# Substitutions in a minibinder against a Xylariales DUF1993 protein

The target is a DUF1993 domain-containing protein from Xylariales: MTTLYDLTIPFLTNALKAEQHILAQAEAFAAEKSIPITELLEARLAPDMWPLSQQIVITALHSAMTVAKLTGVAPPQINFGPAPLEDCKKYLAETLELLASVTPESVNGKEAQVVGAMMGPGAEAQMKALDYVEGYLKPNVFFHITTLYDILRSKGAPLGKKDFLSTFVRIQG

The starting binder has 77 residues: MDPIEEFLKNSGSKDPPDMIMFQMDYMMESSGGDKELFRELRDLLVEIIKANPDKTPEEISQIFSKKAQELIKKKRQ

Modelled complex:
């Protein structure tokens, strides 16, 4: 039977690993084209959308917050907002370590437990943990990964769908 | 009206208001449900908004992040 752990922790792990791979590709692209990496990290699709570095950091923050909501373990201190390259790498690596430390026992059985989320100004929403994972967490993570992928593509980075999908797709053989 | 709500309403930005809401949520989890620490963090955000009338939600979020970390660190000593 598919569990809340199965729906949550492998998903986040694969997503953050895809980001590590995409970020490594961005570094290689910047080096090849003699572009300062900060130019890519500061790039945005629109003036009021977050830059590449913040798109990366927010997925780590979402991951850590979800672990906190499901397990009760306080999330680590991660700076909000745009980050230098070394911080992007650090936050991804540290969050992957956090995810690796989560046990099925700390998560499973909580599918119907109520968690709170700040959904808008002056409002806290209450929702079942399963609904939080499937209807809030996953859409947000996919939104930000797609955005960071598209920022890099718009800058000419030689990314393809395989660079995004490779950590998710299980290939027999 | 709540000063945070008023600030977000007046910002005109579509995505950065979500950053402020997400920060508040993250700080709530960091507080371990400590209502007094949460209230102190909220008061801090209001003070930052008032002191920086021309800054965007993104800029306010960055200032808040730094100062909130210092506040949380002091409370956990």

Binder helix 2 lies across a hydrophobic patch formed by target helix residues I58, L61, A64 and M65 and loop residues P75 and F80. Alongside are the target's M118–P121 loop and its charged R44, D48 and K69. All structures and outcomes here are computed, and none is measured. Each variant is made from and compared with the reference, the best design so far.

1. Problem: How would D25E, in helix 2, change engagement with the target? Solution: It strengthens predicted engagement and becomes the reference. Like aspartate, glutamate touches target M65, A117 and M118, forms a salt bridge with K69 and hydrogen-bonds to the M118 backbone. Binder D2, M21 and S30 gain contacts, while binder E29 loses its bridge to target K69. The extra methylene may let the helix settle better while preserving the polar bonds at position 25.

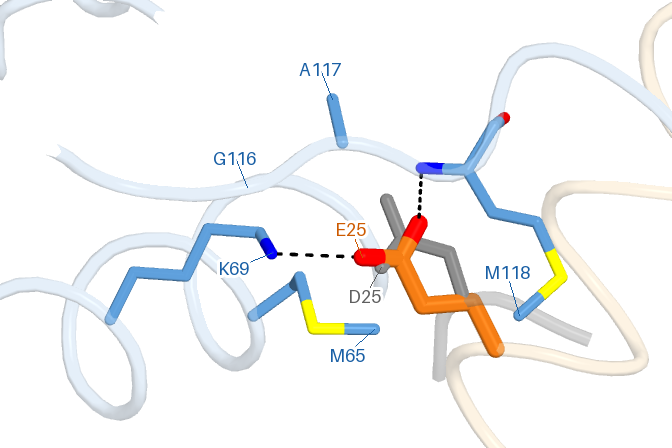
D25E beside target M65, K69 and M118, with the old side chain gray, the new one orange and target residues blue. Each close-up shows one of several predicted models, with close polar atoms joined by dashes; some don't hold up in repeat predictions, and the text doesn't count them.

2. Problem: Would passing over M21F, in helix 2, mean missing a better binder? Solution: No, predicted binding is about the same, so the reference stands. The ring keeps methionine's contacts with target M118, G120 and P121 and adds M119, but this wider coverage brings no clear benefit alone.

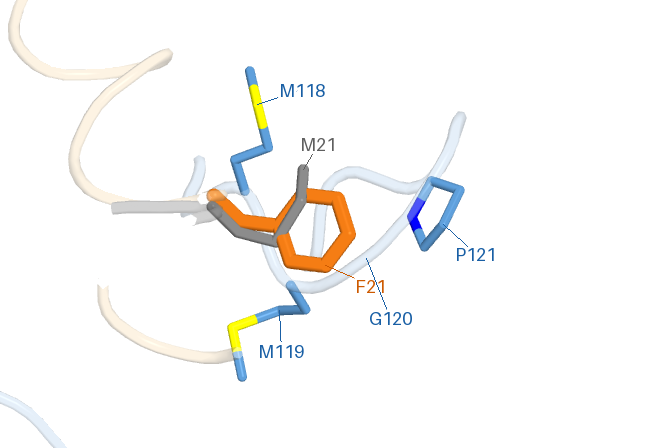
M21F beside target M118, M119, G120 and P121.

3. Problem: Does combining M21F with E29R, both in helix 2, reduce the binder's hold? Solution: No, the predicted hold becomes firmer, and both substitutions enter the reference. F21 again adds target M119. R29 keeps target P75, loses M65 and sits near the like-charged K69, which hardly explains a gain. Elsewhere, binder K14 trades a backbone hydrogen bond for a salt bridge with target D48, and binder D18 reaches target M119 and Y136. Since M21F alone changes little, E29R appears to contribute, though it may need F21.

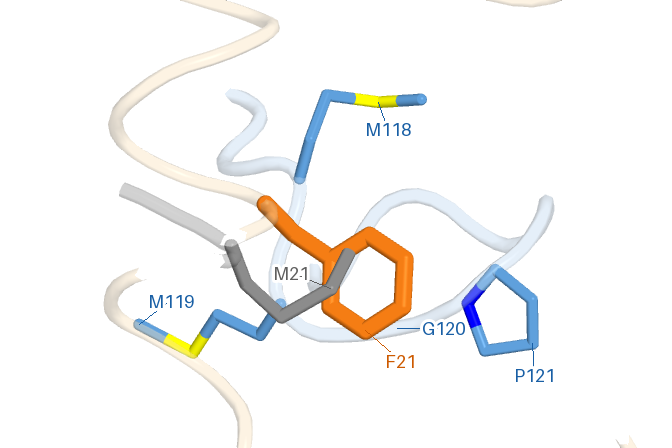
M21F, one of the paired substitutions, beside target M118–P121.

4. Problem: Does the loop substitution P16Q weaken or strengthen the association? Solution: It does neither in the prediction and is set aside. Proline has no steady target contact, whereas glutamine rests against target W50 and hydrogen-bonds to it. Binder K14 loses its salt bridge with target D48, possibly offsetting that addition.

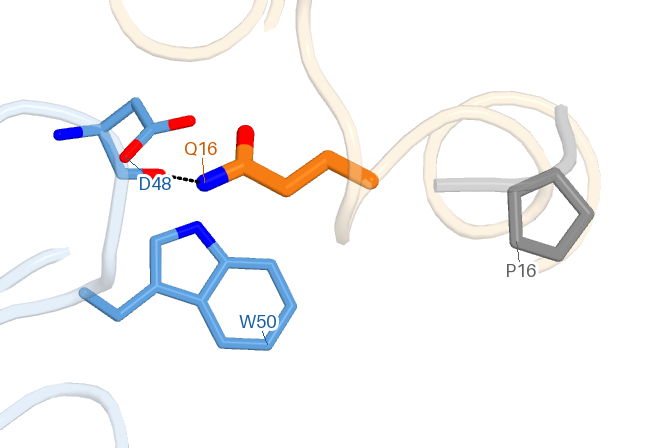
P16Q near target D48 and W50, with the old binder laid onto the new pose.

5. Problem: Is E58Q, in helix 4, worth making? Solution: Not for binding, where little change is expected, so E58 stays. Its salt bridge with target R44 becomes a hydrogen bond, and glutamine also reaches target W50 and the D48 backbone. A neutral amide apparently serves as well as a charge here.

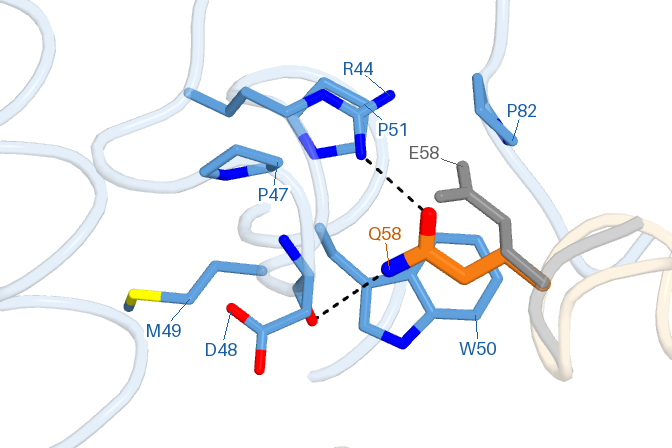
E58Q among target R44, D48 and W50.

6. Problem: How would K35H in helix 3, together with E58G in helix 4, change engagement? Solution: Predicted engagement is essentially unchanged, and neither is kept. Histidine only grazes target E124, lysine's former salt-bridge partner, and glycine gives up the bridge to target R44. Both bridges seem dispensable, perhaps because water competes well for these charges.

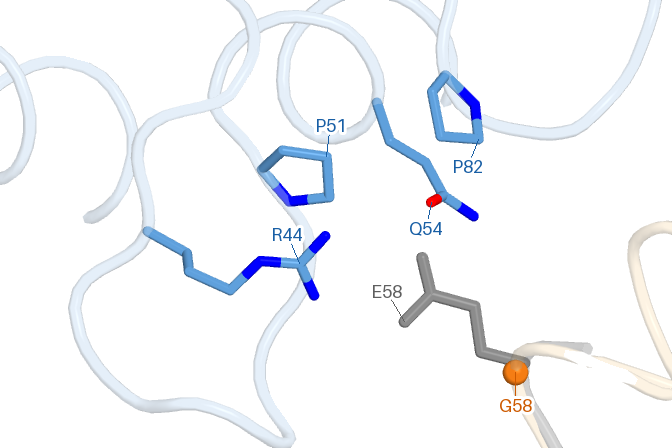
E58G near target R44, P51, Q54 and P82.

7. Problem: Would leaving out Y26V, in helix 2, forfeit a better binder? Solution: No, predicted binding declines sharply, and Y26 stays. Tyrosine lies against target L61, A64, M65, P75, I78 and F80 and hydrogen-bonds to the P76 backbone. Valine reaches only target L61 and M65. It is probably too short to fill this pocket, and it has no hydroxyl to offer the backbone.

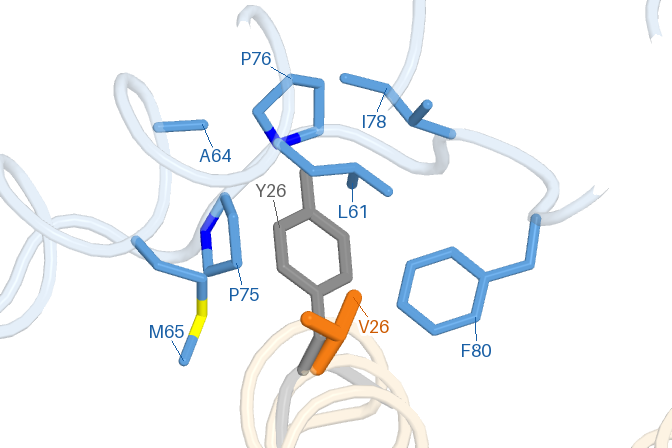
Y26V among target L61, A64, M65, P75, P76, I78 and F80.

8. Problem: Does K35R, in helix 3, loosen the binder's hold? Solution: No, the modelled hold is about the same, and the reference stands. Arginine keeps the positive charge but replaces the salt bridge to target E124 with a glancing contact, while binder S30 gains a hydrogen bond to target Q77. Again, the bridge appears to matter little.

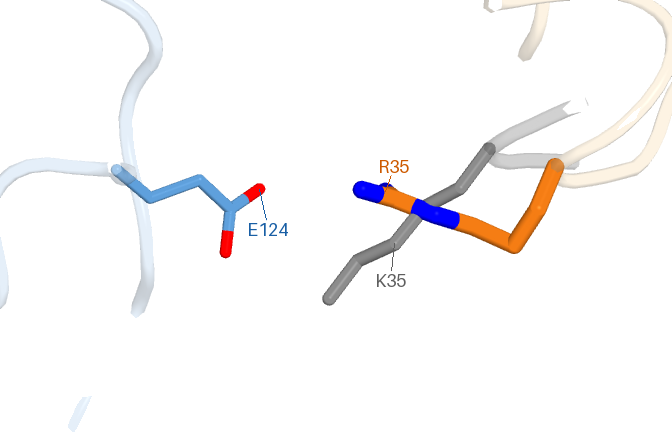
K35R beside target E124.

9. Problem: Does R29I, in helix 2, weaken or strengthen the association? Solution: It weakens the predicted association, so R29 stays. Isoleucine keeps the contact with target P75 and removes the like charge near K69, so the local contacts do not explain the decline. The cost may be indirect: binder K14, D18 and Y26 lose interactions with target D48, Y136 and I78, respectively.

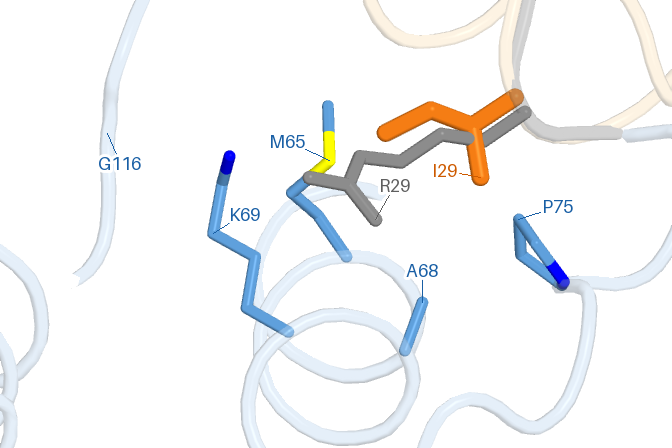
R29I near target M65, K69 and P75.

10. Problem: Are D18L and S31I, both in helix 2, worth making together? Solution: Probably not, as binding is predicted to fall, and neither is kept. Leucine still touches target M119 but cannot make aspartate's hydrogen bond to Y136. Binder position 31 has no steady contact before or after. Binder Y26 also loses target I78, and binder F38 loses target M118. The lost polar bond may contribute, but neither substitution is isolated.

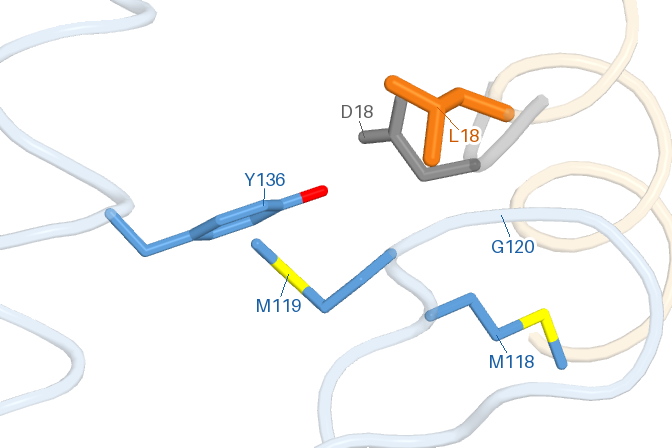
D18L beside target M119 and Y136.

11. Problem: How would S31A, in helix 2, affect engagement? Solution: It leaves computed engagement about the same and is not carried forward. Neither serine nor alanine steadily touches the target, which probably explains the tolerance. A new hydrogen bond from binder S30 to the target's P75 backbone brings no evident benefit.

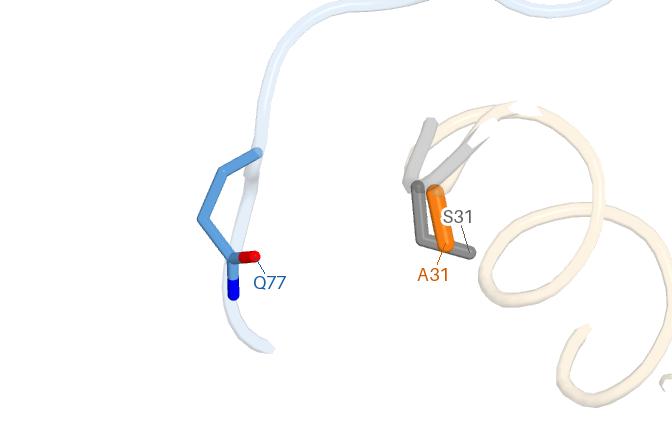
S31A near target Q77.

12. Problem: Would skipping the pairing of Y26K in helix 2 with K35P in helix 3 mean missing a better binder? Solution: No, predicted binding is far worse, and the reference stands. The binder can no longer be placed reliably, so its new contacts are unknown. Lysine would bring a charge into tyrosine's hydrophobic pocket, while proline removes the bridge to target E124 and may distort its helix. Variant 7 makes losing Y26 a likely cause, though proline may share the blame.

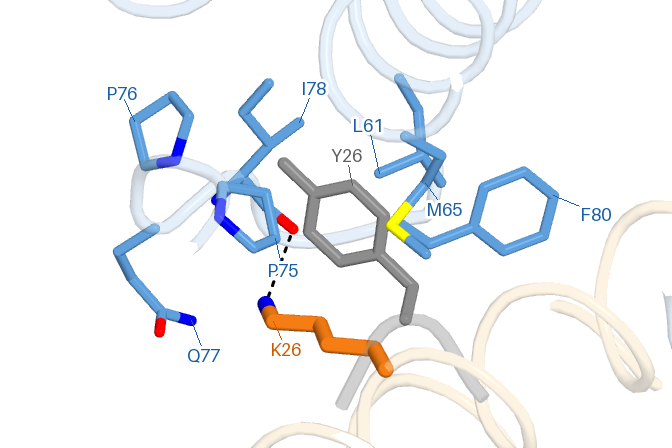
Y26K with target L61, M65, P75, I78 and F80.

13. Problem: Does S65Q, in helix 4, reduce how well the binder holds on? Solution: No, a firmer hold is predicted, and this variant becomes the reference. Serine only brushes target F80, whereas glutamine lies against N79 and F80 and hydrogen-bonds to the F80 backbone. Binder Q62 bonds to that backbone too, and binder M19 regains target F80 as binder Y26 loses it. The longer polar side chain seems to span a gap that serine cannot.

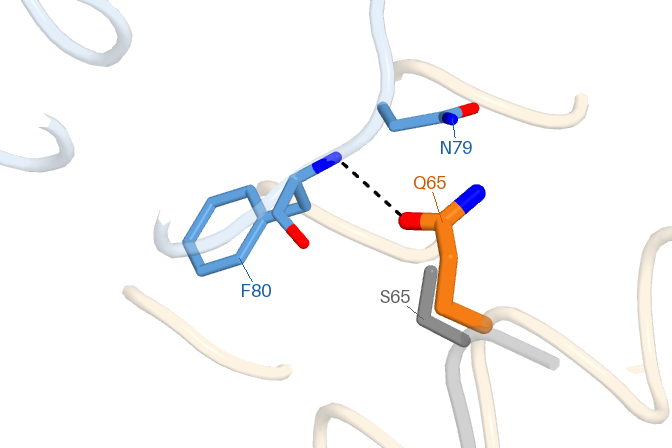
S65Q beside target N79 and F80.

14. Problem: Does M19L, in helix 2, weaken or strengthen the association? Solution: Neither effect is predicted, and M19 stays. Methionine touches target W50, I58 and F80, while the shorter, branched leucine keeps only W50. Hydrophobic contact with that tryptophan may be enough at this position.

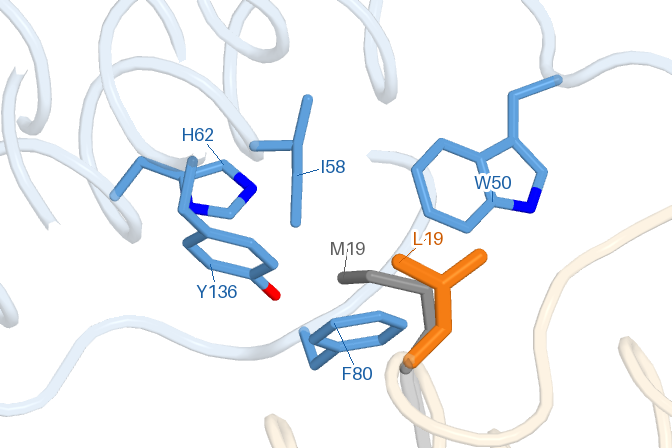
M19L near target W50, I58 and F80.

15. Problem: Is it worth combining E25G and Y26S in helix 2? Solution: Probably not, as predicted binding falls steeply, and both are discarded. No reliable arrangement of the complex emerges. Glycine cannot replace glutamate's bonds to target K69 and M118 and may destabilize the helix, while serine is too small to span tyrosine's pocket between target L61 and P75. Their separate costs cannot be assigned.

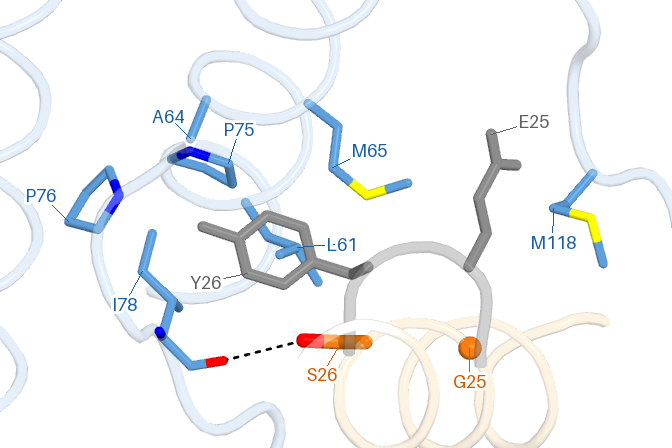
Y26S and E25G with target L61, M65, P75 and M118.

16. Problem: How would R42Y, in helix 3, change engagement? Solution: Expected engagement stays about level, so R42 remains. Arginine scarcely reaches target P121, while tyrosine rests against it, as aromatic rings often do with proline. However, binder E5 loses that same proline, and binder M28 replaces binder F21 against target M118. The contacts seem to be redistributed without net gain.

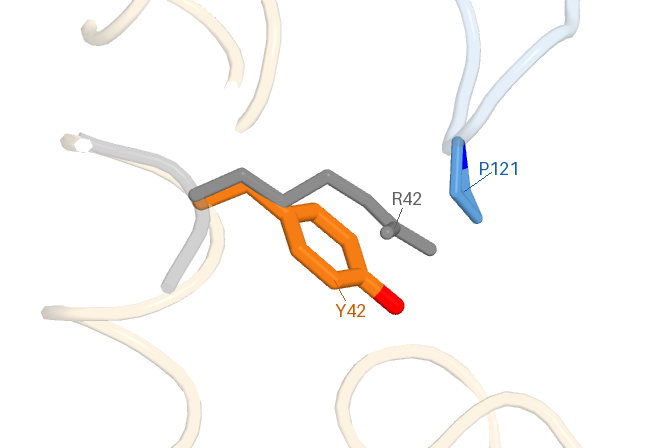
R42Y beside target P121.

17. Problem: Would omitting the combination of P16Q in the loop and M28L in helix 2 forfeit a better binder? Solution: No, it is predicted to bind about the same, and the reference stands. Neither original residue has a steady target contact. Glutamine now hydrogen-bonds to target H144, and leucine skims target M118. Binder D18 and Q62 lose their hydrogen bonds to target Y136 and F80, suggesting that neither bond is essential.

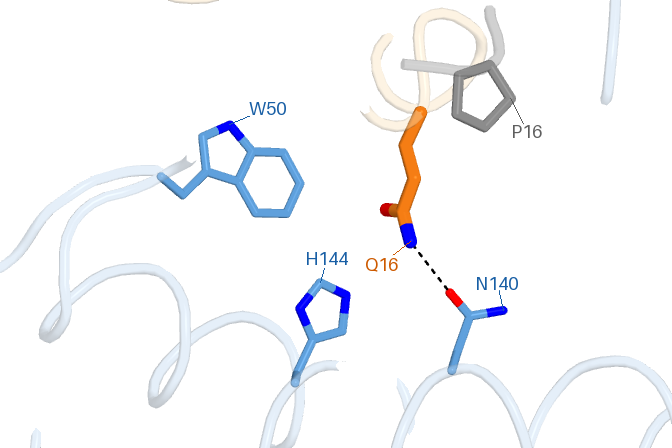
P16Q near target W50, N140 and H144.

18. Problem: Does M19D in helix 2, with Q65V in helix 4, reduce the binder's hold? Solution: Yes, the predicted hold is reduced, and neither is kept. Aspartate loses target I58 and F80 and hardly meets W50. Valine still touches target F80 but loses its backbone hydrogen bond and the N79 contact. A charge beside hydrophobic residues and the missing amide are both plausible causes, which this pair cannot separate.

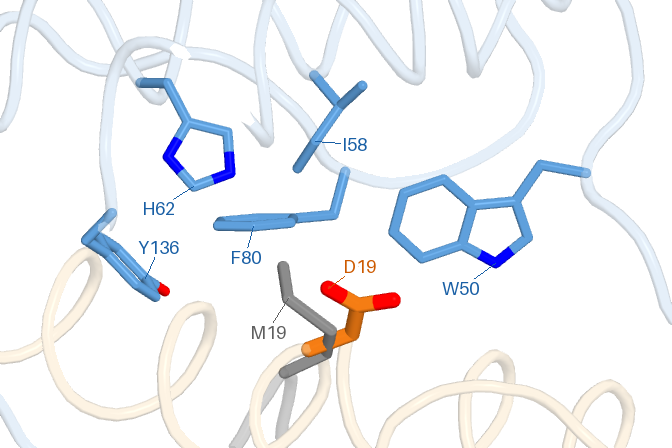
M19D near target W50, I58 and F80.

The best design is variant 13, which carries M21F, D25E, E29R and S65Q and is predicted to bind far better than the start: MDPIEEFLKNSGSKDPPDMIFFQMEYMMRSSGGDKELFRELRDLLVEIIKANPDKTPEEISQIFQKKAQELIKKKRQ

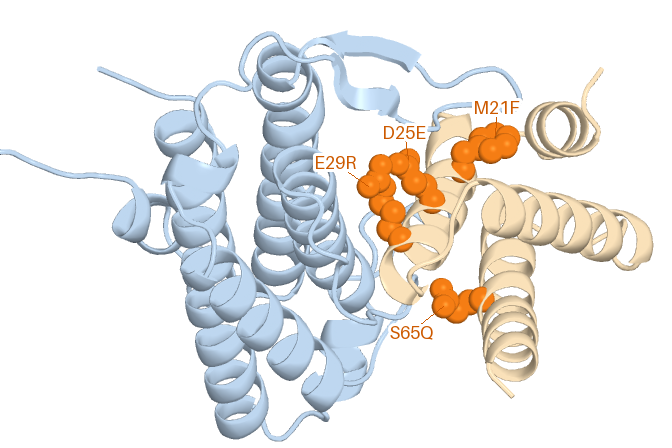
The final complex, with the target pale blue, the binder pale orange and side chains that differ from the start as orange spheres.

The predictions favor a binder whose helix 2 covers the target's hydrophobic patch and offers hydrogen bonds to the neighboring loop backbones. The clearest preference is for tyrosine at binder position 26, filling the pocket and bonding to target P76. Glutamate is favored over aspartate at binder position 25, facing target K69 and M118, and glutamine over serine at binder position 65, facing target N79 and F80. Binder F21 and R29 are favored together, and position 19 accepts methionine or leucine. Binder F22 also lies on the patch but is never varied.

The predictions are largely indifferent to the salt bridges from binder positions 35 and 58, and to added contacts at 16 and 42. Above all, they argue against shrinking binder Y26. They also disfavor isoleucine at 29 and, on the weaker evidence of paired substitutions, a charge at 19 or 26, glycine at 25, and hydrophobic replacements for binder D18 or Q65.